Tuning a nanobody against a YcfA-like protein

The target is a small bacterial YcfA-like protein. The site in question is a patch of helix, strand and loop, and the binder is a nanobody that meets it with its three variable loops, CDR1, CDR2 and CDR3.

Target sequence: MPNIYSSKEIILVLEKCGFKFVSQKGSHGKYKDLDENTAIVPMNKKEIPEGTLRSILKQANISLKNFKINL

Starting nanobody: QVQLVETGGGLVQAGGSLRLSCAASGSTDIILASGWFRQAPGKEREFVATIRVGRGTTYYADSVKGRFTISRDNGKNMVYLQMHSLKPEDTAIYYCAASPIYARGDPEKYNYWGQGTQVTVSS

A model of the two together, with the target as the first chain:
């Protein structure tokens, strides 16, 4: 299961990268950092699809390698 | 691994300008923030400036605001420190640093450091 990550793991990395929770709309939380990068995260999921992870990271301007070293 | 190499240091008269460069190599896509620190003889290392990957949000030490500008070139893995209105108090070894996490002026959050380049400002 090394390529499948939870909402909690993704949020932890976002927080290390300076993102803070802003709001929640339905099942999705909005996170922002000081550079106004925005990431929309499916909340409370044990398994986030790889495509969704890559979309989140692209929105956040965080590389996949950065994500993996911060887990 | 990330390696950082500073260039552009030297001797300059007070009121002058100098541009420092920092070349990053290795696994550079892990970098989230880059910064400059400096250390004068007998003093503790001091934060100068930092820039975040993305839109390039910057943060400066009060002592250099309005005189120094940090910038970066994503395509070349280069970070720059443009220094204007230099003072003798700016004399120090200048270090480039990089971090994979959110880091402002806290040197303990920077995981990668260059060897430093000497800047000497004569009166």
């Amino acid at each position: 299961m090394p390529n499948i990550y939870s909402s909690k793991e993704i949020i932890l990395v976002l927080e290390k990268c300076g993102f803070k929770f802003v709001s929640q709309k339905g099942s999705h939380g909005k996170y922002k950092d000081l550079d106004e990068n925005t990431a929309i995260v499916p909340m409370n999921k044990k398994e986030i699809p790889e495509g969704t992870l890559r979309s989140i990271l692209k929105q956040a301007n965080i590389s996949l390698k950065n994500f993996k070293i911060n887990l | 691994q990330v390696q950082l190499v500073e260039t552009g240091g030297g001797l300059v008269q007070a009121g002058g300008s100098l541009r420092l460069s920092c070349a990053a190599s290795g696994s550079t896509d892990i970098i989230l923030a880059s910064g400059w620190f400096r250390q004068a003889p007998g003093k503790e290392r001091e934060f100068v400036a930092t820039i975040r990957v993305g839109r390039g949000t910057t943060y400066y030490a009060d002592s250099v605001k309005g005189r120094f500008t940090i910038s970066r070139d994503n395509g070349k893995n280069m970070v720059y420190l443009q220094m204007h209105s230099l003072k003798p108090e700016d004399t120090a070894i200048y270090y480039c640093a990089a971090s994979p996490i959110y880091a402002r002026g806290d040197p303990e959050k920077y995981n990668y450091w260059g060897q430093g380049t000497q800047v000497t400002v004569s009166s």

Residues are numbered sequentially along each chain, without an antibody numbering scheme. All structures and binding effects here are computed, and none is measured. Each round changes the template, meaning the best design so far.

Up, down or flat: where does predicted binding go after Asp29Thr/Arg55His? In CDR1, Asp29 makes a backbone hydrogen bond to the target's Ser63 and rests against its Lys65. In CDR2, Arg55 lies against the target's Asp35 and bonds to it through backbone. Sharply down, with no reliable pose. Both changes remove a charge beside an opposite one, so either could be responsible.

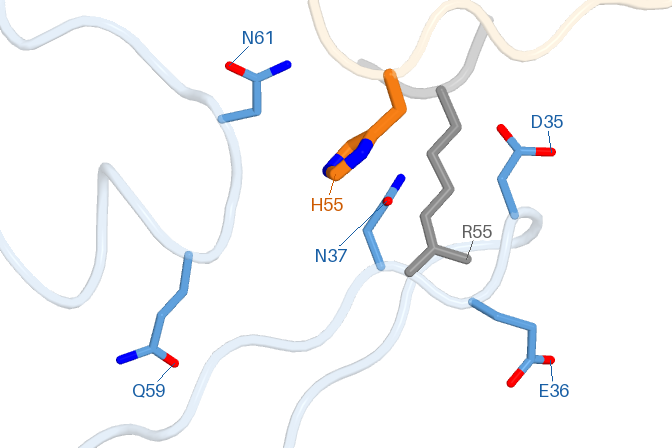
Arg55His near the target's Asp35, Glu36 and Asn37, with the old side chain gray, the new one orange and the target blue. Each close-up shows one of several predicted models, with close polar atoms joined by dashes; the text goes by what most predictions agree on, which may be fewer bonds.

Is Gly54Leu/Arg55Lys/Tyr102Phe expected to raise or lower affinity? Gly54 only grazes the target's Asp35 and Asn61. Tyr102, in CDR3, bonds backbone to backbone with the target's Lys16 and covers its Cys17, Gly18 and Leu34. Expected to lower it greatly. No convincing complex emerges, although two of the three swaps are conservative.

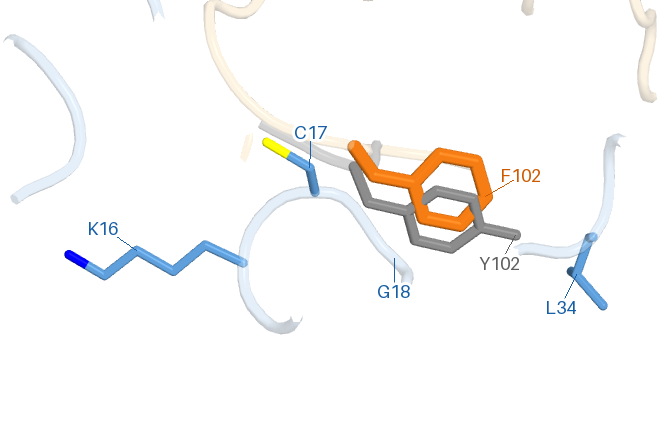
Tyr102Phe beside the target's Lys16, Cys17, Gly18 and Leu34.

What affinity change is expected from Val53Gln/Arg55Asp/Pro100Val? Val53 brushes the target's Asp35, Asn37 and Asn61, while Pro100 makes backbone hydrogen bonds to its Asn66 and Asn70 and sits against Ile69. A large decrease, with no dependable pose. Placing an acid beside Asp35 may cause repulsion, but that change is not tested alone.

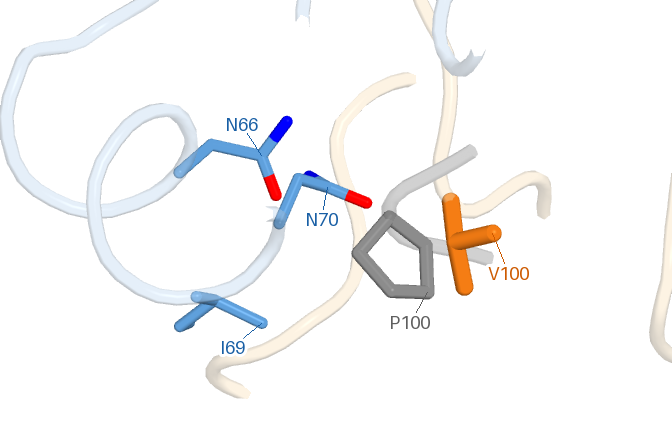
Pro100Val with the target's Asn66, Ile69 and Asn70.

What's the verdict on Arg55Gly/Arg104Thr? This removes the arginine against Asp35 and one in CDR3 that skims the target's Leu34. Unfavourable, with weaker predicted binding. The pose is uncertain, so contacts offer no explanation.

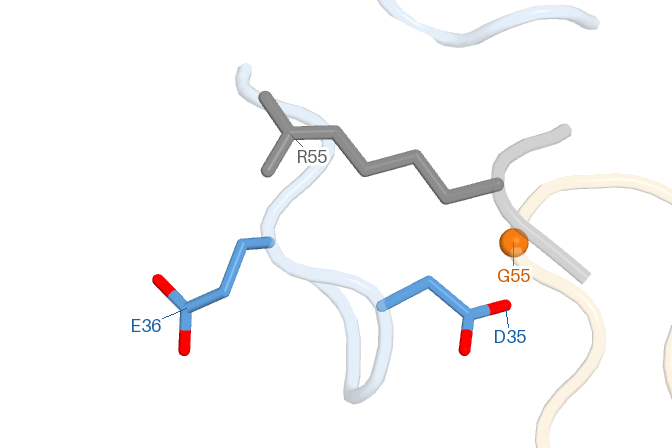
Arg55Gly near the target's Asp35 and Glu36.

Does Asp29Asn/Leu32Val/Arg55Lys/Pro100Tyr favour binding or disfavour it? Leu32 leans on the target's Cys17, and the other three meet Ser63, Asp35 and Asn66, respectively. The prediction strongly disfavours it. With contacts altered in all three loops and no trustworthy pose, no one change can be blamed.

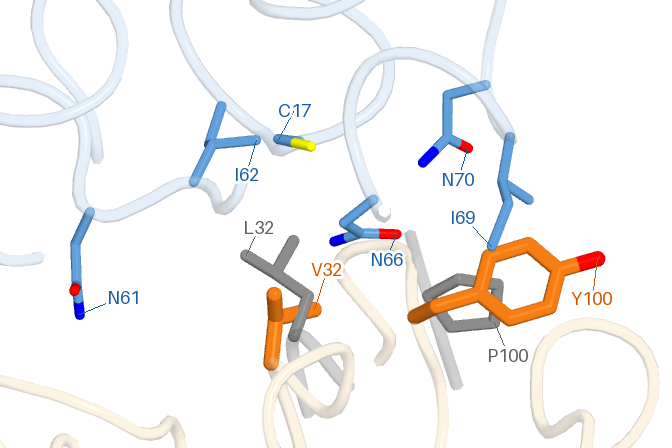
Pro100Tyr and Leu32Val among target residues including Cys17, Asn66, Ile69 and Asn70.

Should we expect Gly56Lys to boost binding? This CDR2 glycine has only glancing contact with the target's Asp35. No, expect a steep decline, and no settled pose. Although lysine complements an acid, the loop may need a backbone shape that glycine adopts more easily.

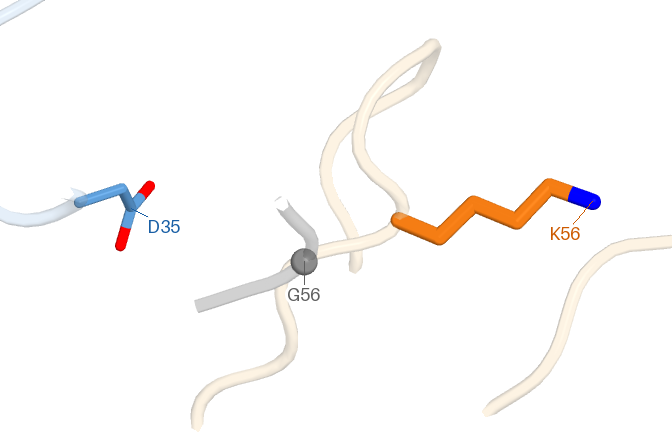
Gly56Lys next to the target's Asp35.

Does Pro100Glu send predicted binding up, down or nowhere? The proline sits against the target's Ile69, bonded through backbone to Asn66 and Asn70. Far down. There is no reliable pose to inspect, but a charged group probably suits the greasy Ile69 poorly.

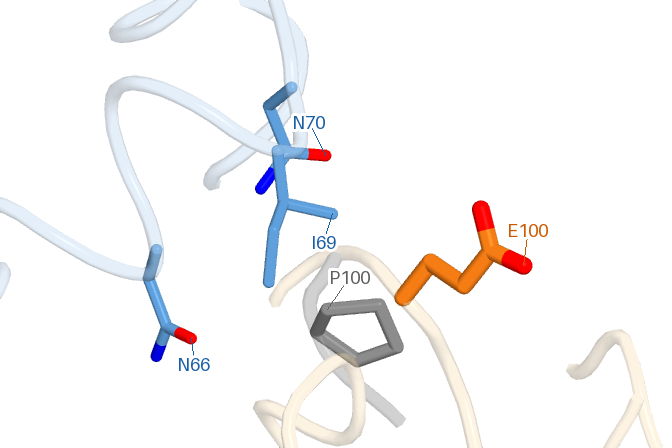
Pro100Glu facing the target's Asn66, Ile69 and Asn70.

Is Ser34Met/Arg55Gly expected to enhance affinity or reduce it? The binder's Ser34 has no steady target contact, and Arg55 lies on Asp35. Expected to reduce it. Gly55 keeps the backbone bond, and the binder's Arg52 gains a salt bridge to Asp35, but its Thr57 stops packing there. The lost packing may outweigh the new bridge.

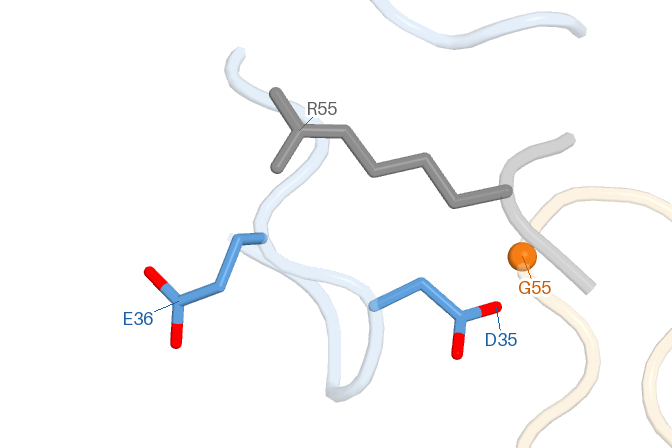
Arg55Gly beside the target's Asp35 and Glu36.

What is the expected affinity change for Thr28Ile/Leu32Ile/Ala33Asn/Arg55Gly? Of the three CDR1 residues, only Leu32 steadily touches the target, at Cys17, while Arg55 meets Asp35. An increase, and all four enter the template. Ile32 keeps the Cys17 contact, Ile28 and Asn33 make no lasting ones, and Asp29 stops packing on Lys65. Contacts around Asp35 shift just as in the previous round, so the gain plausibly involves the CDR1 changes, perhaps through loop shape.

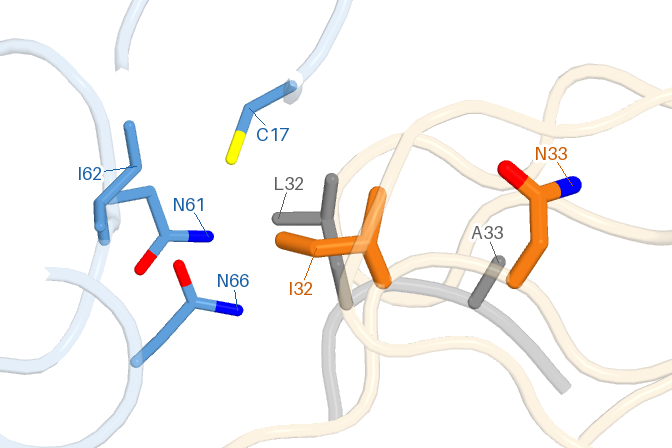
Leu32Ile and Ala33Asn near the target's Cys17, Asn61, Ile62 and Asn66.

How does Asp29Asn fare on its own? The aspartate now rests on the target's Ser63 and keeps its backbone bond there. Very unfavourably, with much weaker predicted binding and no credible pose. Asparagine is about the same size, so the missing negative charge, near the target's Lys65, is a likely cause.

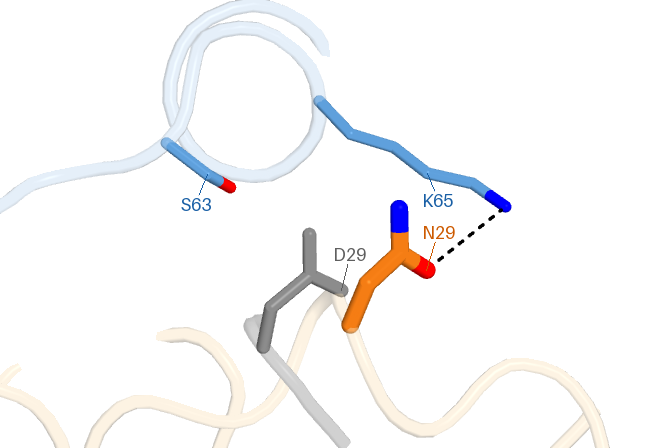
Asp29Asn with the target's Ser63 and Lys65.

Does the prediction favour Ile31Leu/Ser34Met/Asn111Asp or disfavour it? None of these residues, two in CDR1 and one in CDR3, holds a steady contact with the target. Neither, it seems. The replacements also stay clear, and although Arg52 now packs on the target's Leu34, the template stands.

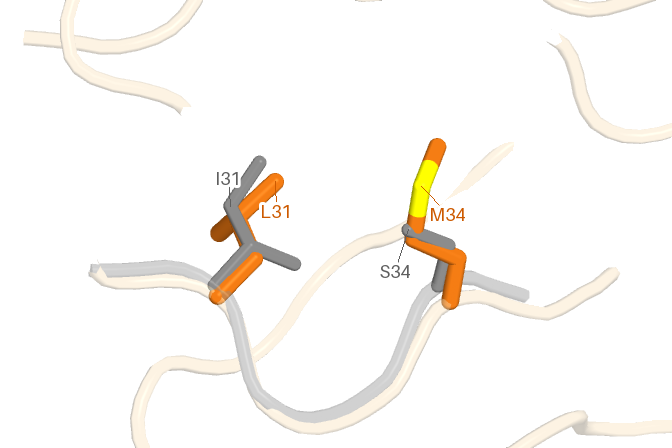
Ile31Leu and Ser34Met, with no target residue close enough to draw.

Should we expect a boost from Ser34Met/Arg104Thr/Glu108Ser? In this template, none of the three is in lasting touch with the target. Yes, a boost is predicted, and all three are kept. No contacts are gained, so the interface does not explain it. Removing two charges from CDR3 might alter how that loop settles.

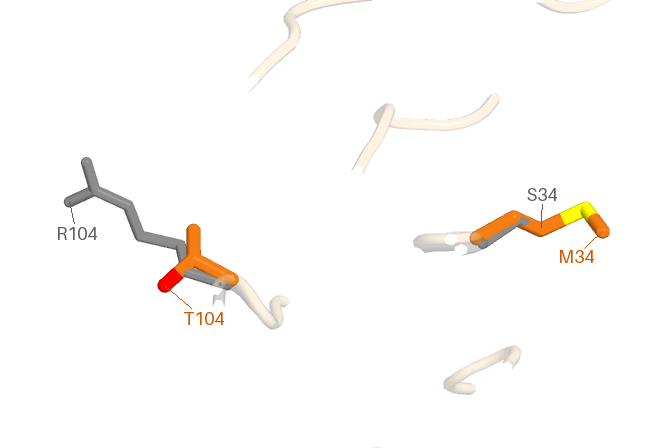
Arg104Thr and Ser34Met, with no target residue within drawing range.

Up, down or flat for predicted binding after Ile31Leu/Pro100Val? Ile31 makes no steady contact, while Pro100 meets the target's Asn66, Ile69 and Asn70. Up, and both join the template. Leu31 stays off the target, and Val100 keeps both backbone bonds but no longer packs on Ile69. Compact, uncharged valine may suit this spot better than glutamate does, but the contacts do not explain the gain, and neither change is isolated.

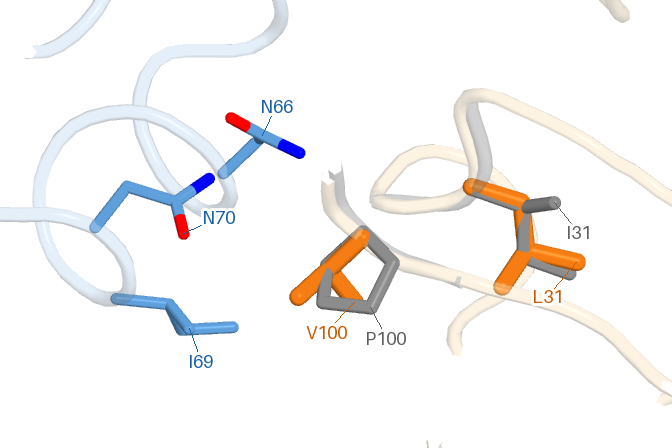
Pro100Val and Ile31Leu, with the target's Asn66, Ile69 and Asn70.

Is Ile101Leu expected to strengthen or weaken binding? This CDR3 isoleucine lies against the target's Lys16. Expected to weaken it. Leucine touches the same residue, so the difference may be subtler: isoleucine branches nearer the backbone and could fit more snugly or steady the loop.

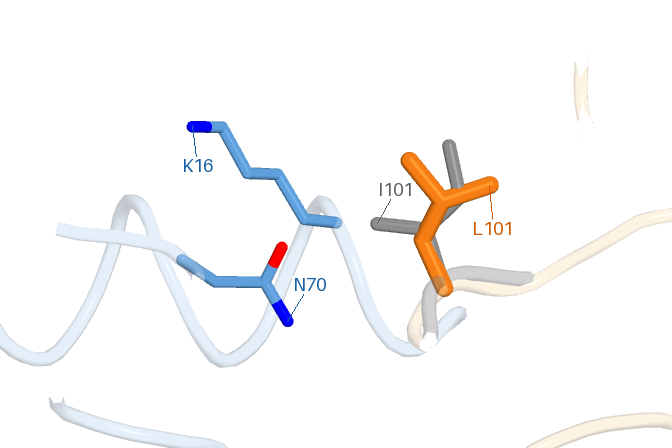
Ile101Leu near the target's Lys16 and Asn70.

What affinity change is expected for Thr57Tyr? This CDR2 threonine has two hydrogen bonds to the target's Asp35, one through backbone. None to speak of, so threonine stays. Tyrosine keeps the backbone bond and trades the other for packing on the target's Leu34, apparently an even exchange.

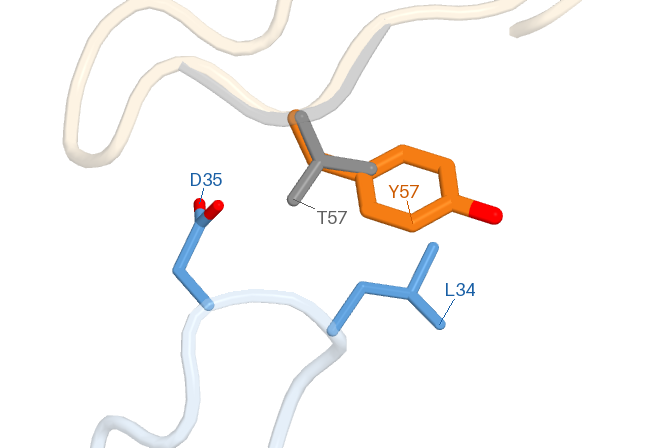
Thr57Tyr beside the target's Leu34 and Asp35.

And the verdict on Gly54Ile? The glycine only brushes the target's Asp35 and Asn61. Favourable: predicted binding improves, and the change is kept. Ile54 packs on Asn61 and gains a backbone bond to the target's Asn37, while Gly55 loses its bond to Asp35. The side chain probably fills space that glycine leaves empty.

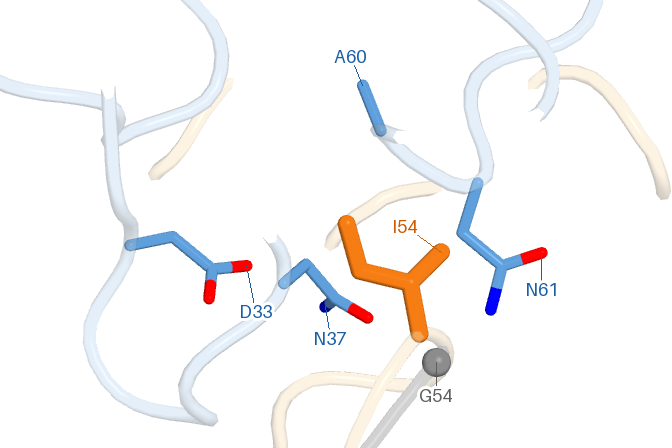
Gly54Ile among the target's Asp33, Asn37, Ala60 and Asn61.

Does Ile32Leu/Asn33Ala/Gly55Ile/Ser108Glu favour binding or disfavour it? Ile32 rests on the target's Cys17, Gly55 grazes its Asp35, and the other two have no steady contact. The prediction heavily disfavours it, and no reliable pose remains. Undoing three earlier changes could be the cause, as could the added bulk at position 55.

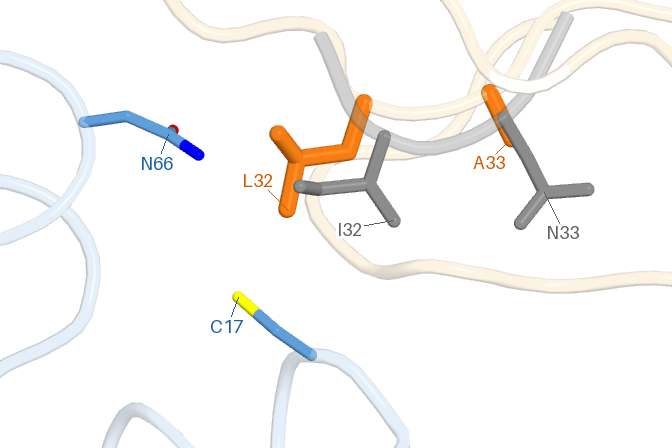
Ile32Leu and Asn33Ala near the target's Cys17 and Asn66.

The best design is therefore the template that gains Gly54Ile, with a confidently modelled interface and far better predicted binding than the start. It carries Thr28Ile/Ile31Leu/Leu32Ile/Ala33Asn/Ser34Met/Gly54Ile/Arg55Gly/Pro100Val/Arg104Thr/Glu108Ser.

Its sequence: QVQLVETGGGLVQAGGSLRLSCAASGSIDILINMGWFRQAPGKEREFVATIRVIGGTTYYADSVKGRFTISRDNGKNMVYLQMHSLKPEDTAIYYCAASVIYATGDPSKYNYWGQGTQVTVSS

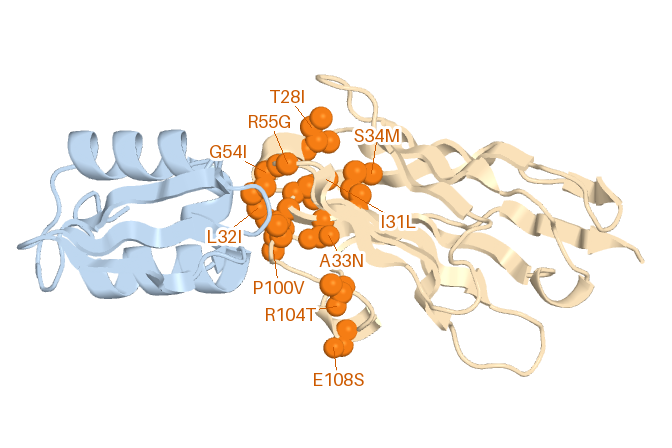
The whole final complex, with the target pale blue, the binder pale orange and side chains that differ from the start as orange spheres.

What does this target want from a binder? In CDR1, the predictions favour an acidic Asp29 at the target's Ser63, with Ser27 bonding to its Lys65, Ile30 covering its Lys65, Asn66 and Ile69, and a greasy Ile32 on its Cys17. In CDR2, they favour a positive Arg52 bridging the target's Asp33 and Asp35, a branched Ile54 against its Asn61, and threonine or tyrosine at 57 beside its Leu34 and Asp35. In CDR3, they favour a compact, uncharged residue at 100 with backbone bonds to the target's Asn66 and Asn70, isoleucine at 101 on its Lys16, and the aromatic Tyr102 over its Cys17, Gly18 and Leu34.

The predictions argue against neutralising Asp29, and against lysine at 56, glutamate at 100 and leucine at 101. Glycine at 55 is favoured only in the right company, a reminder that a change which appears in a losing combination may still belong in a better design.